Substitutions in a minibinder against ribosome-binding factor A

A tyrosine stands near the beginning of the C-terminal helix in the target, bacterial ribosome-binding factor A. That helix, the neighbouring strands and part of the N-terminal helix formed the site for an 89-residue helical minibinder. All structures were generated by a model, and effects on binding were predicted by scoring them, not measured.

Target sequence: MKTYKRANRVKHLLQQEISRILQMDIKDPRVNLVTVTGIKLTDDLREAKVFVSSLDATVERQNLLTALKRATGYIRGELGRQLTLKHIPTIDFVLDDTYDQQERLLHLIDQLHSEESIDEA

Starting binder sequence: SFEKIMERKHKKLVKKVKKELEKIVKKEKGKKRKLLEKVMNRMVELLERNMHKDLKLVERQGERFIKELQELAEKSTPKQIEKLLKKLQ

Predicted starting complex, target first:
Amino acid sequence: MKTYKRANRVKHLLQQEISRILQMDIKDPRVNLVTVTGIKLTDDLREAKVFVSSLDATVERQNLLTALKRATGYIRGELGRQLTLKHIPTIDFVLDDTYDQQERLLHLIDQLHSEESIDEA
Amino acid sequence: SFEKIMERKHKKLVKKVKKELEKIVKKEKGKKRKLLEKVMNRMVELLERNMHKDLKLVERQGERFIKELQELAEKSTPKQIEKLLKKLQ
Repeated sequence: MKTYKRANRVKHLLQQEISRILQMDIKDPRVNLVTVTGIKLTDDLREAKVFVSSLDATVERQNLLTALKRATGYIRGELGRQLTLKHIPTIDFVLDDTYDQQERLLHLIDQLHSEESIDEA
Repeated sequence: SFEKIMERKHKKLVKKVKKELEKIVKKEKGKKRKLLEKVMNRMVELLERNMHKDLKLVERQGERFIKELQELAEKSTPKQIEKLLKKLQ
């Protein structure tokens, strides 16, 4: 129970602060339009996979990951300055397009029903 | 471990949602059933990819999929479902 609540709290803090850093502190347009969709944190709280989705469809996957990888040292430094954590985890960015694909599916179903109304005319 | 507990909870949730989706598909027959099964398979695949996400978010998405598949089954023709599947490619 306590370990579960602590890990979840650390996960929330990391997601909030990483999101702010990516949006506000880094001057790279490839990075500024990135949304953090989730974090997977190891049991010992030492390693974090940060799942991200890009709002800019024109940014190539490898270019985005390269930019995020280059920014990792800076991001860990800022996390150390902003958060009162005993240990700042290592950061590994992973591209997540699942949310986009889910919303596309639901949008297409909704669009189908709207087009059905129009087609009847 | 926390990660293992969450994975088990997510797998259980996805299995529950898959069963509900299967009930909807199995009420249909012929070509429509096959087309709805393809939509269901896509929905399940997407839910399985979400195992790293908040359990409440995944549960909410599963409920949305159940509702939307039911509406698709009730309101759409096989031609319309086929058009949807082509757009998903």

Each variant was made from, and compared with, the current lead, which was initially the starting binder.

Variant 1. L72I altered a leucine in binder helix 3 that only grazed target Ile109, Leu112 and His113. The substitution was predicted to be deleterious. No reliable bound arrangement emerged, so contacts could not explain the result, although β-branched isoleucine may have suited the helix less well.

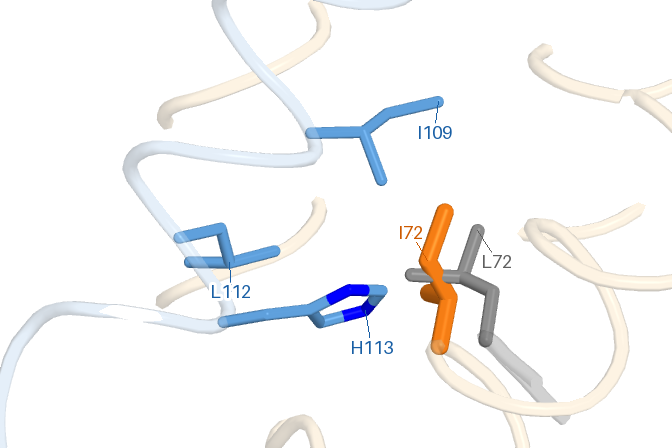
Binder substitution L72I, with the old side chain in gray, the new one in orange and target Ile109, Leu112 and His113 in blue. Here and below, any dashes link polar atoms that lie close in one sampled model; a bond that most other predictions lack is treated as absent in the text.

Variant 2. N50S shortened a binder loop residue that hydrogen-bonded to target Gln102. The change was predicted to be neutral and was not kept. Serine preserved the bond, suggesting that either small polar side chain could serve, while binder Arg49 lost its contact with target Thr98.

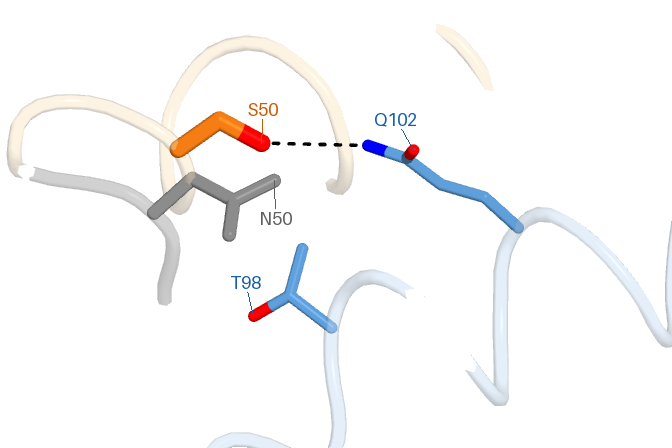
N50S beside target Thr98 and Gln102.

Variant 3. K87E reversed a charge in binder helix 4, where lysine lay against target Leu108 and made a backbone hydrogen bond with target Arg104. Affinity was expected to stay about the same. Glutamate retained both contacts and added a salt bridge to Arg104, whose value was perhaps offset by the cost of desolvating the charges.

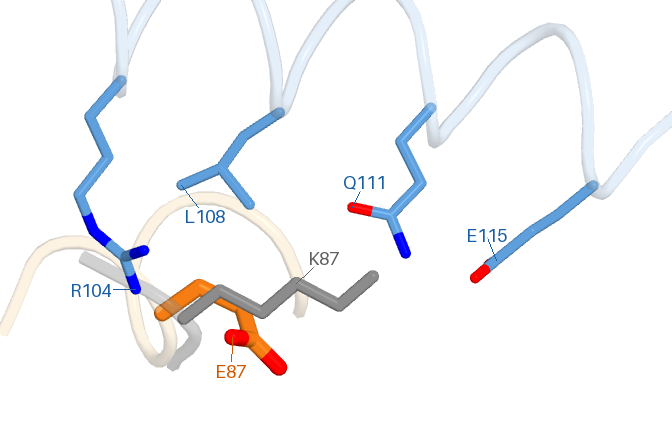
K87E with target Arg104, Leu108, Gln111 and Glu115.

Variant 4. S1H replaced the binder's first residue, which hydrogen-bonded to target Asp43. This variant was expected to be a weaker binder. It could not be placed on the target with confidence, so a poor fit of the larger ring near Asp43 remained conjecture.

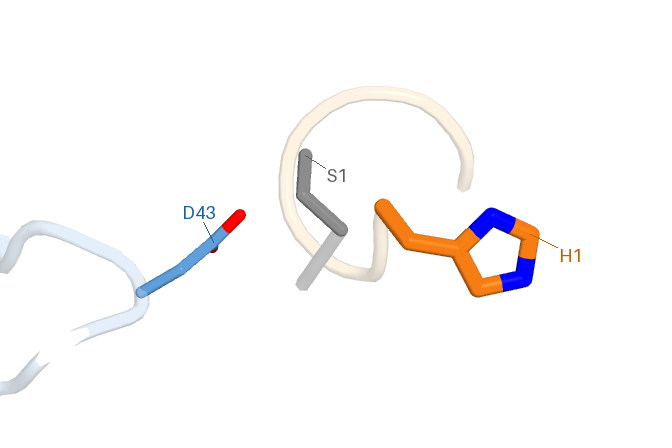
S1H near target Asp43, with the variant laid onto the earlier design's pose.

Variant 5. F2E exchanged a phenylalanine in binder helix 1, resting against target Tyr4 and Ala7, for an acid. The modelled interaction was about as strong as before. Glutamate still touched Tyr4 but not Ala7, implying that the aromatic ring was dispensable in this background.

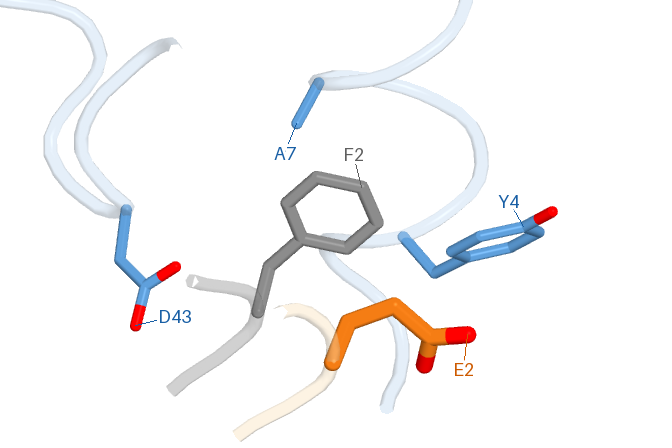
F2E with target Tyr4, Ala7 and Asp43.

Variant 6. R49K changed an arginine in binder helix 2 that engaged the target through a salt bridge to Asp97, packing against Thr98 and a hydrogen bond to Gln101. The two designs were comparable by the score. Lysine kept only the Thr98 contact. New hydrogen bonds, from binder Asn50 and Lys53 to target Thr98 and from binder Ser76 to target His113, may have compensated.

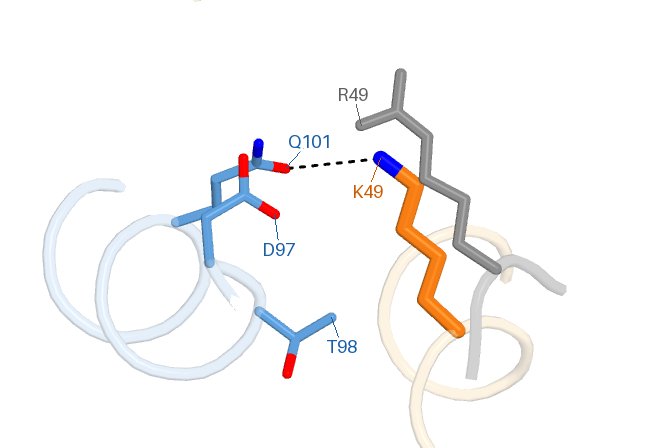
R49K alongside target Asp97, Thr98 and Gln101.

Variant 7. N50L put a hydrophobic side chain in place of the binder asparagine bonded to target Gln102. The substitution was expected to reduce affinity, and the starting binder remained the current lead. The model gave no dependable complex. Since serine had been tolerated, leucine was possibly too bulky or nonpolar for this loop position.

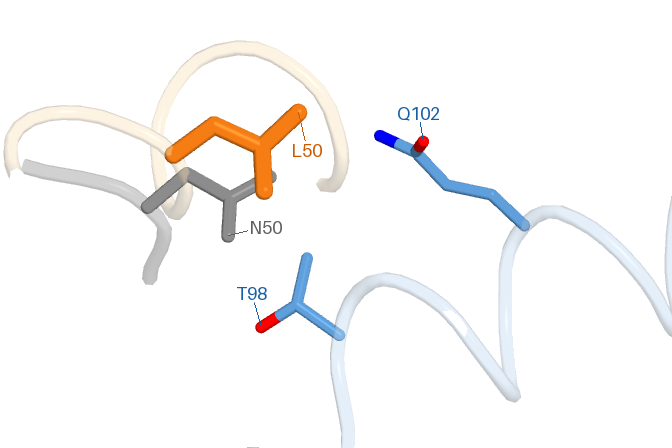
N50L beside target Thr98 and Gln102.

Variant 8. M51D introduced an acid at a binder loop position where methionine had no consistent contact with the target. The variant was expected to be a stronger binder and became the current lead. Asp51 formed a salt bridge with target Lys40, and binder Asn50 and Lys53 gained hydrogen bonds to target Thr98. Charge pairing, a better-seated loop or both probably contributed.

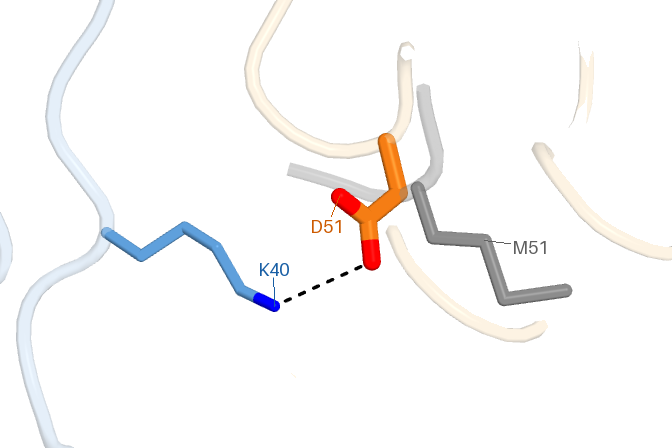
M51D next to target Lys40.

Variant 9. K53M removed the charge from a binder loop residue that formed a salt bridge with target Asp96 and a hydrogen bond with target Thr98. The modelled interaction became stronger, and K53M joined M51D in the current lead. Met53 gave up both polar contacts and settled against target Tyr99, suggesting that nonpolar packing on the ring was worth more. Among other shifts, binder Leu46 gained a backbone hydrogen bond with target Gln102, while binder Ser1 lost its bond to target Asp43.

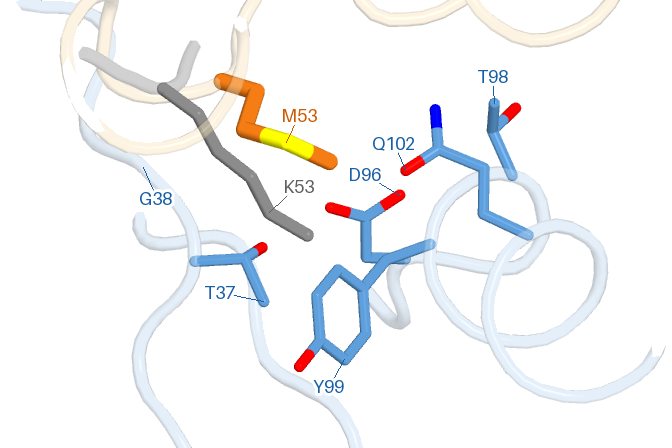
K53M among target Thr37, Gly38, Asp96, Thr98, Tyr99 and Gln102.

Variant 10. L84D placed a charge in binder helix 4, where leucine nestled against target Leu108 and Ile109. It was predicted to be strongly deleterious and was dropped. Aspartate touched target Leu112 instead, and distant contacts from binder Asp54 and Leu57 also disappeared. A carboxylate was probably ill suited to this hydrophobic face, unsettling the wider interface.

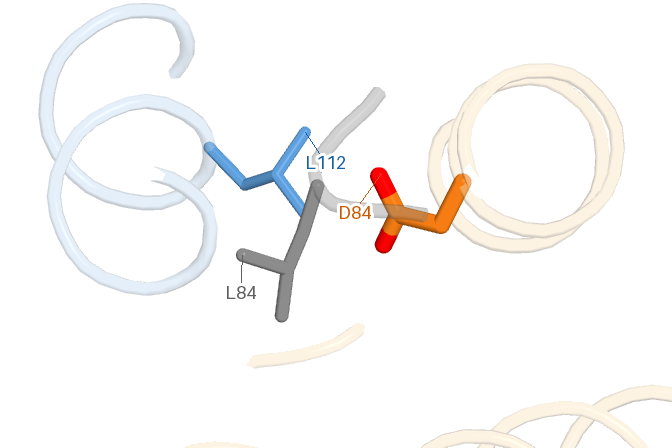
L84D near target Leu112, with the old binder laid onto the new pose.

Variant 11. M53R returned a positive charge to the binder position lying against target Tyr99. The variant was inferior by the score, so methionine stayed. Arginine contacted target Thr37 and Tyr99 and formed a salt bridge with Asp96, but binder Leu46 and Asp54 lost their backbone hydrogen bonds to the target. Taken with the lysine result, this suggested that an uncharged side chain fitted better, despite the nearby acid.

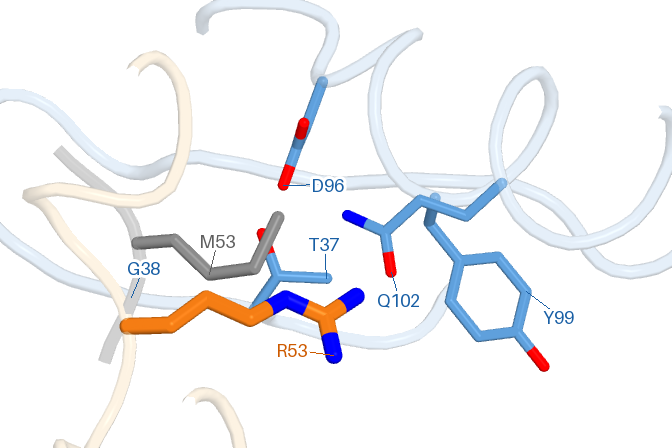
M53R among target Thr37, Gly38, Asp96, Tyr99 and Gln102.

Variant 12. L57Y enlarged a residue in binder helix 3 that touched target Thr37 and Tyr99. The modelled interaction became weaker. Tyrosine kept the Tyr99 contact and hydrogen-bonded to target Gln102, but no longer met Thr37, which also lost its main-chain hydrogen bond with binder Asp54. The rigid ring may have been hard to accommodate here.

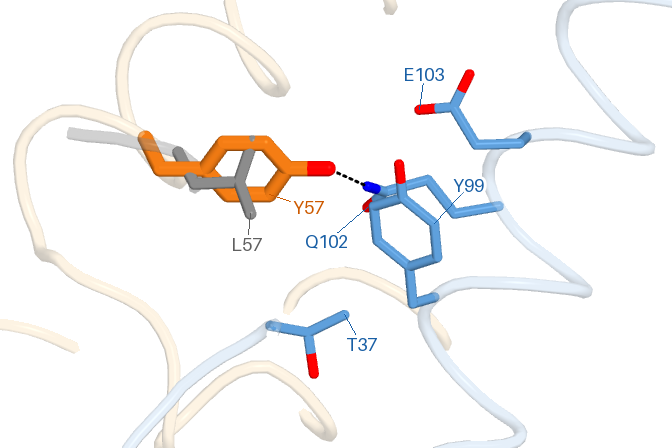
L57Y with target Thr37, Tyr99, Gln102 and Glu103.

Variant 13. L57M replaced the same leucine, between target Thr37 and Tyr99, with a flexible side chain. The substitution was predicted to be neutral and was not retained. Methionine made no persistent target contact, and the bond between binder Asp54 and target Thr37 was again absent. Those losses therefore seemed tolerable, pointing to bulk or shape as the likelier problem with tyrosine.

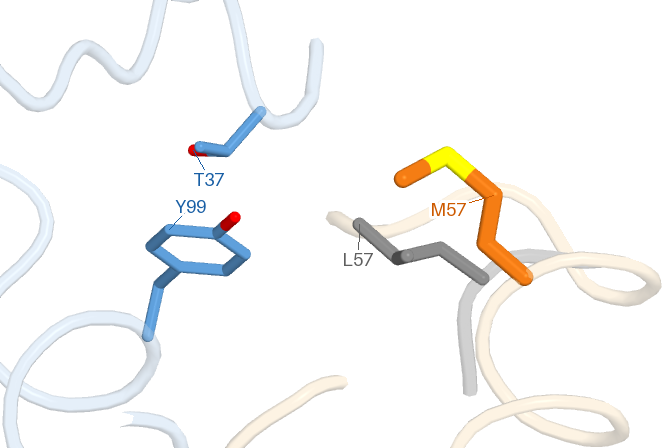
L57M with target Thr37 and Tyr99.

Variant 14. N50G removed a binder side chain that, in the current lead, rested on target Thr98. The substitution was expected to enhance affinity greatly and was carried forward. Glycine only brushed Thr98, while binder Met53 gained contact with target Gln102 and binder Lys9 with target Tyr4. The salt bridge from binder Asp51 to target Lys40 was lost. Given the earlier serine and leucine results, obtained in a different background, glycine's minimal size or backbone freedom may have let the loop fit more closely.

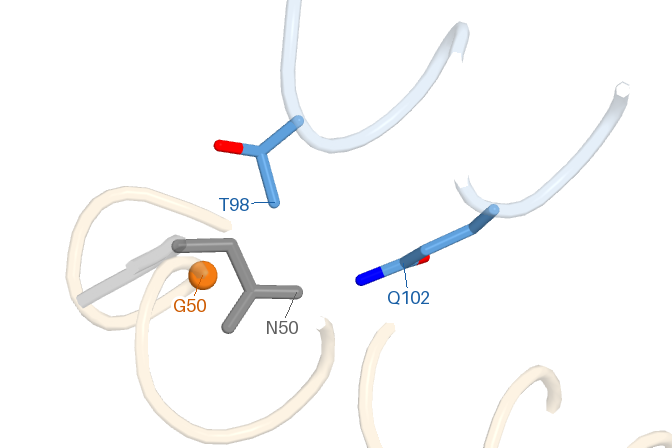
N50G beside target Thr98 and Gln102.

Variant 15. L46Y introduced a ring in binder helix 2, where leucine lay against target Gln101 and Gln102 and made a backbone hydrogen bond with the latter. Expected affinity was essentially unchanged, and leucine was kept. Tyrosine preserved these contacts and also reached target Leu105, so the position apparently had room for a ring but gained little from it.

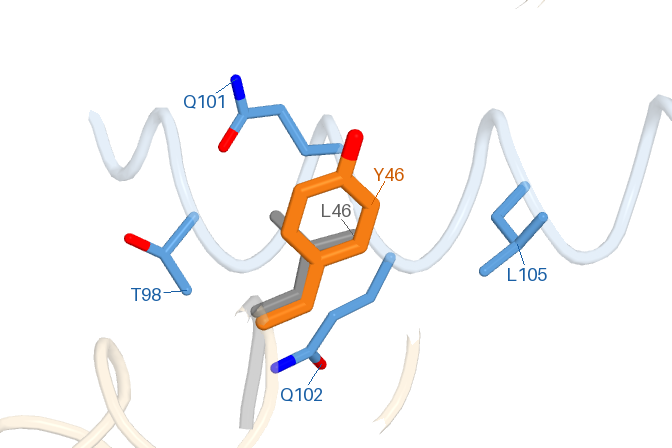
L46Y alongside target Thr98, Gln101, Gln102 and Leu105.

Variant 16. S76A removed the hydroxyl from a binder loop residue in marginal contact with target Leu112 and His113. The variant was level with the current lead by the score and did not replace it. Alanine merely skimmed Leu112, consistent with a peripheral position.

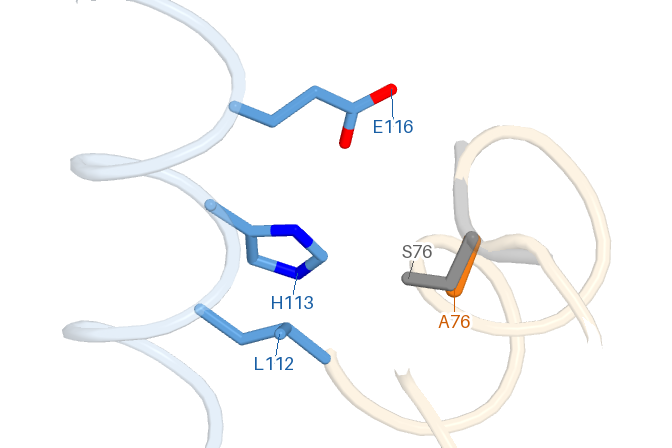
S76A near target Leu112, His113 and Glu116.

The best design overall was variant 14, which combined N50G, M51D and K53M. It had a confidently modelled interface and was expected to be a much stronger binder than the starting sequence.

Final binder sequence: SFEKIMERKHKKLVKKVKKELEKIVKKEKGKKRKLLEKVMNRMVELLERGDHMDLKLVERQGERFIKELQELAEKSTPKQIEKLLKKLQ

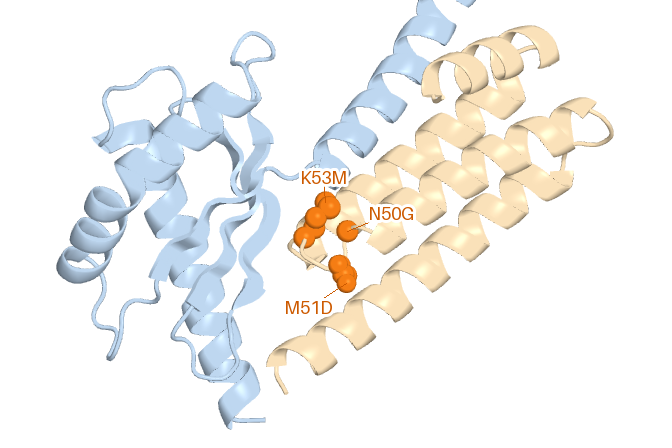
The whole final complex, with the target in pale blue, the binder in pale orange and side chains that differ from the start as orange spheres.

Overall, the predictions favored a binder that covered the hydrophobic face of the target's C-terminal helix (Leu105, Leu106, Leu108 and Ile109) with nonpolar side chains. Binder Met43, Phe65, Leu72, Leu84 and Leu88 supplied these, although only positions 72 and 84 were varied, and leucine was preferred at both. Salt bridges from binder Arg49, Arg64 and Lys83 to target Asp97, Glu103 and Glu115 bordered this patch.

In the binder loop after helix 2, the predictions favored glycine at 50, aspartate at 51 (though its salt bridge did not persist) and methionine at 53 against target Tyr99, with leucine or methionine nearby at 57. Binder positions 2, 46, 49, 76 and 87 tolerated the alternatives tried, and an added salt bridge or contact did not by itself ensure higher predicted affinity. The choices to avoid were, above all, an acid at 84, followed by a positive charge at 53, bulky replacements at 1, 50 and 57, and isoleucine at 72.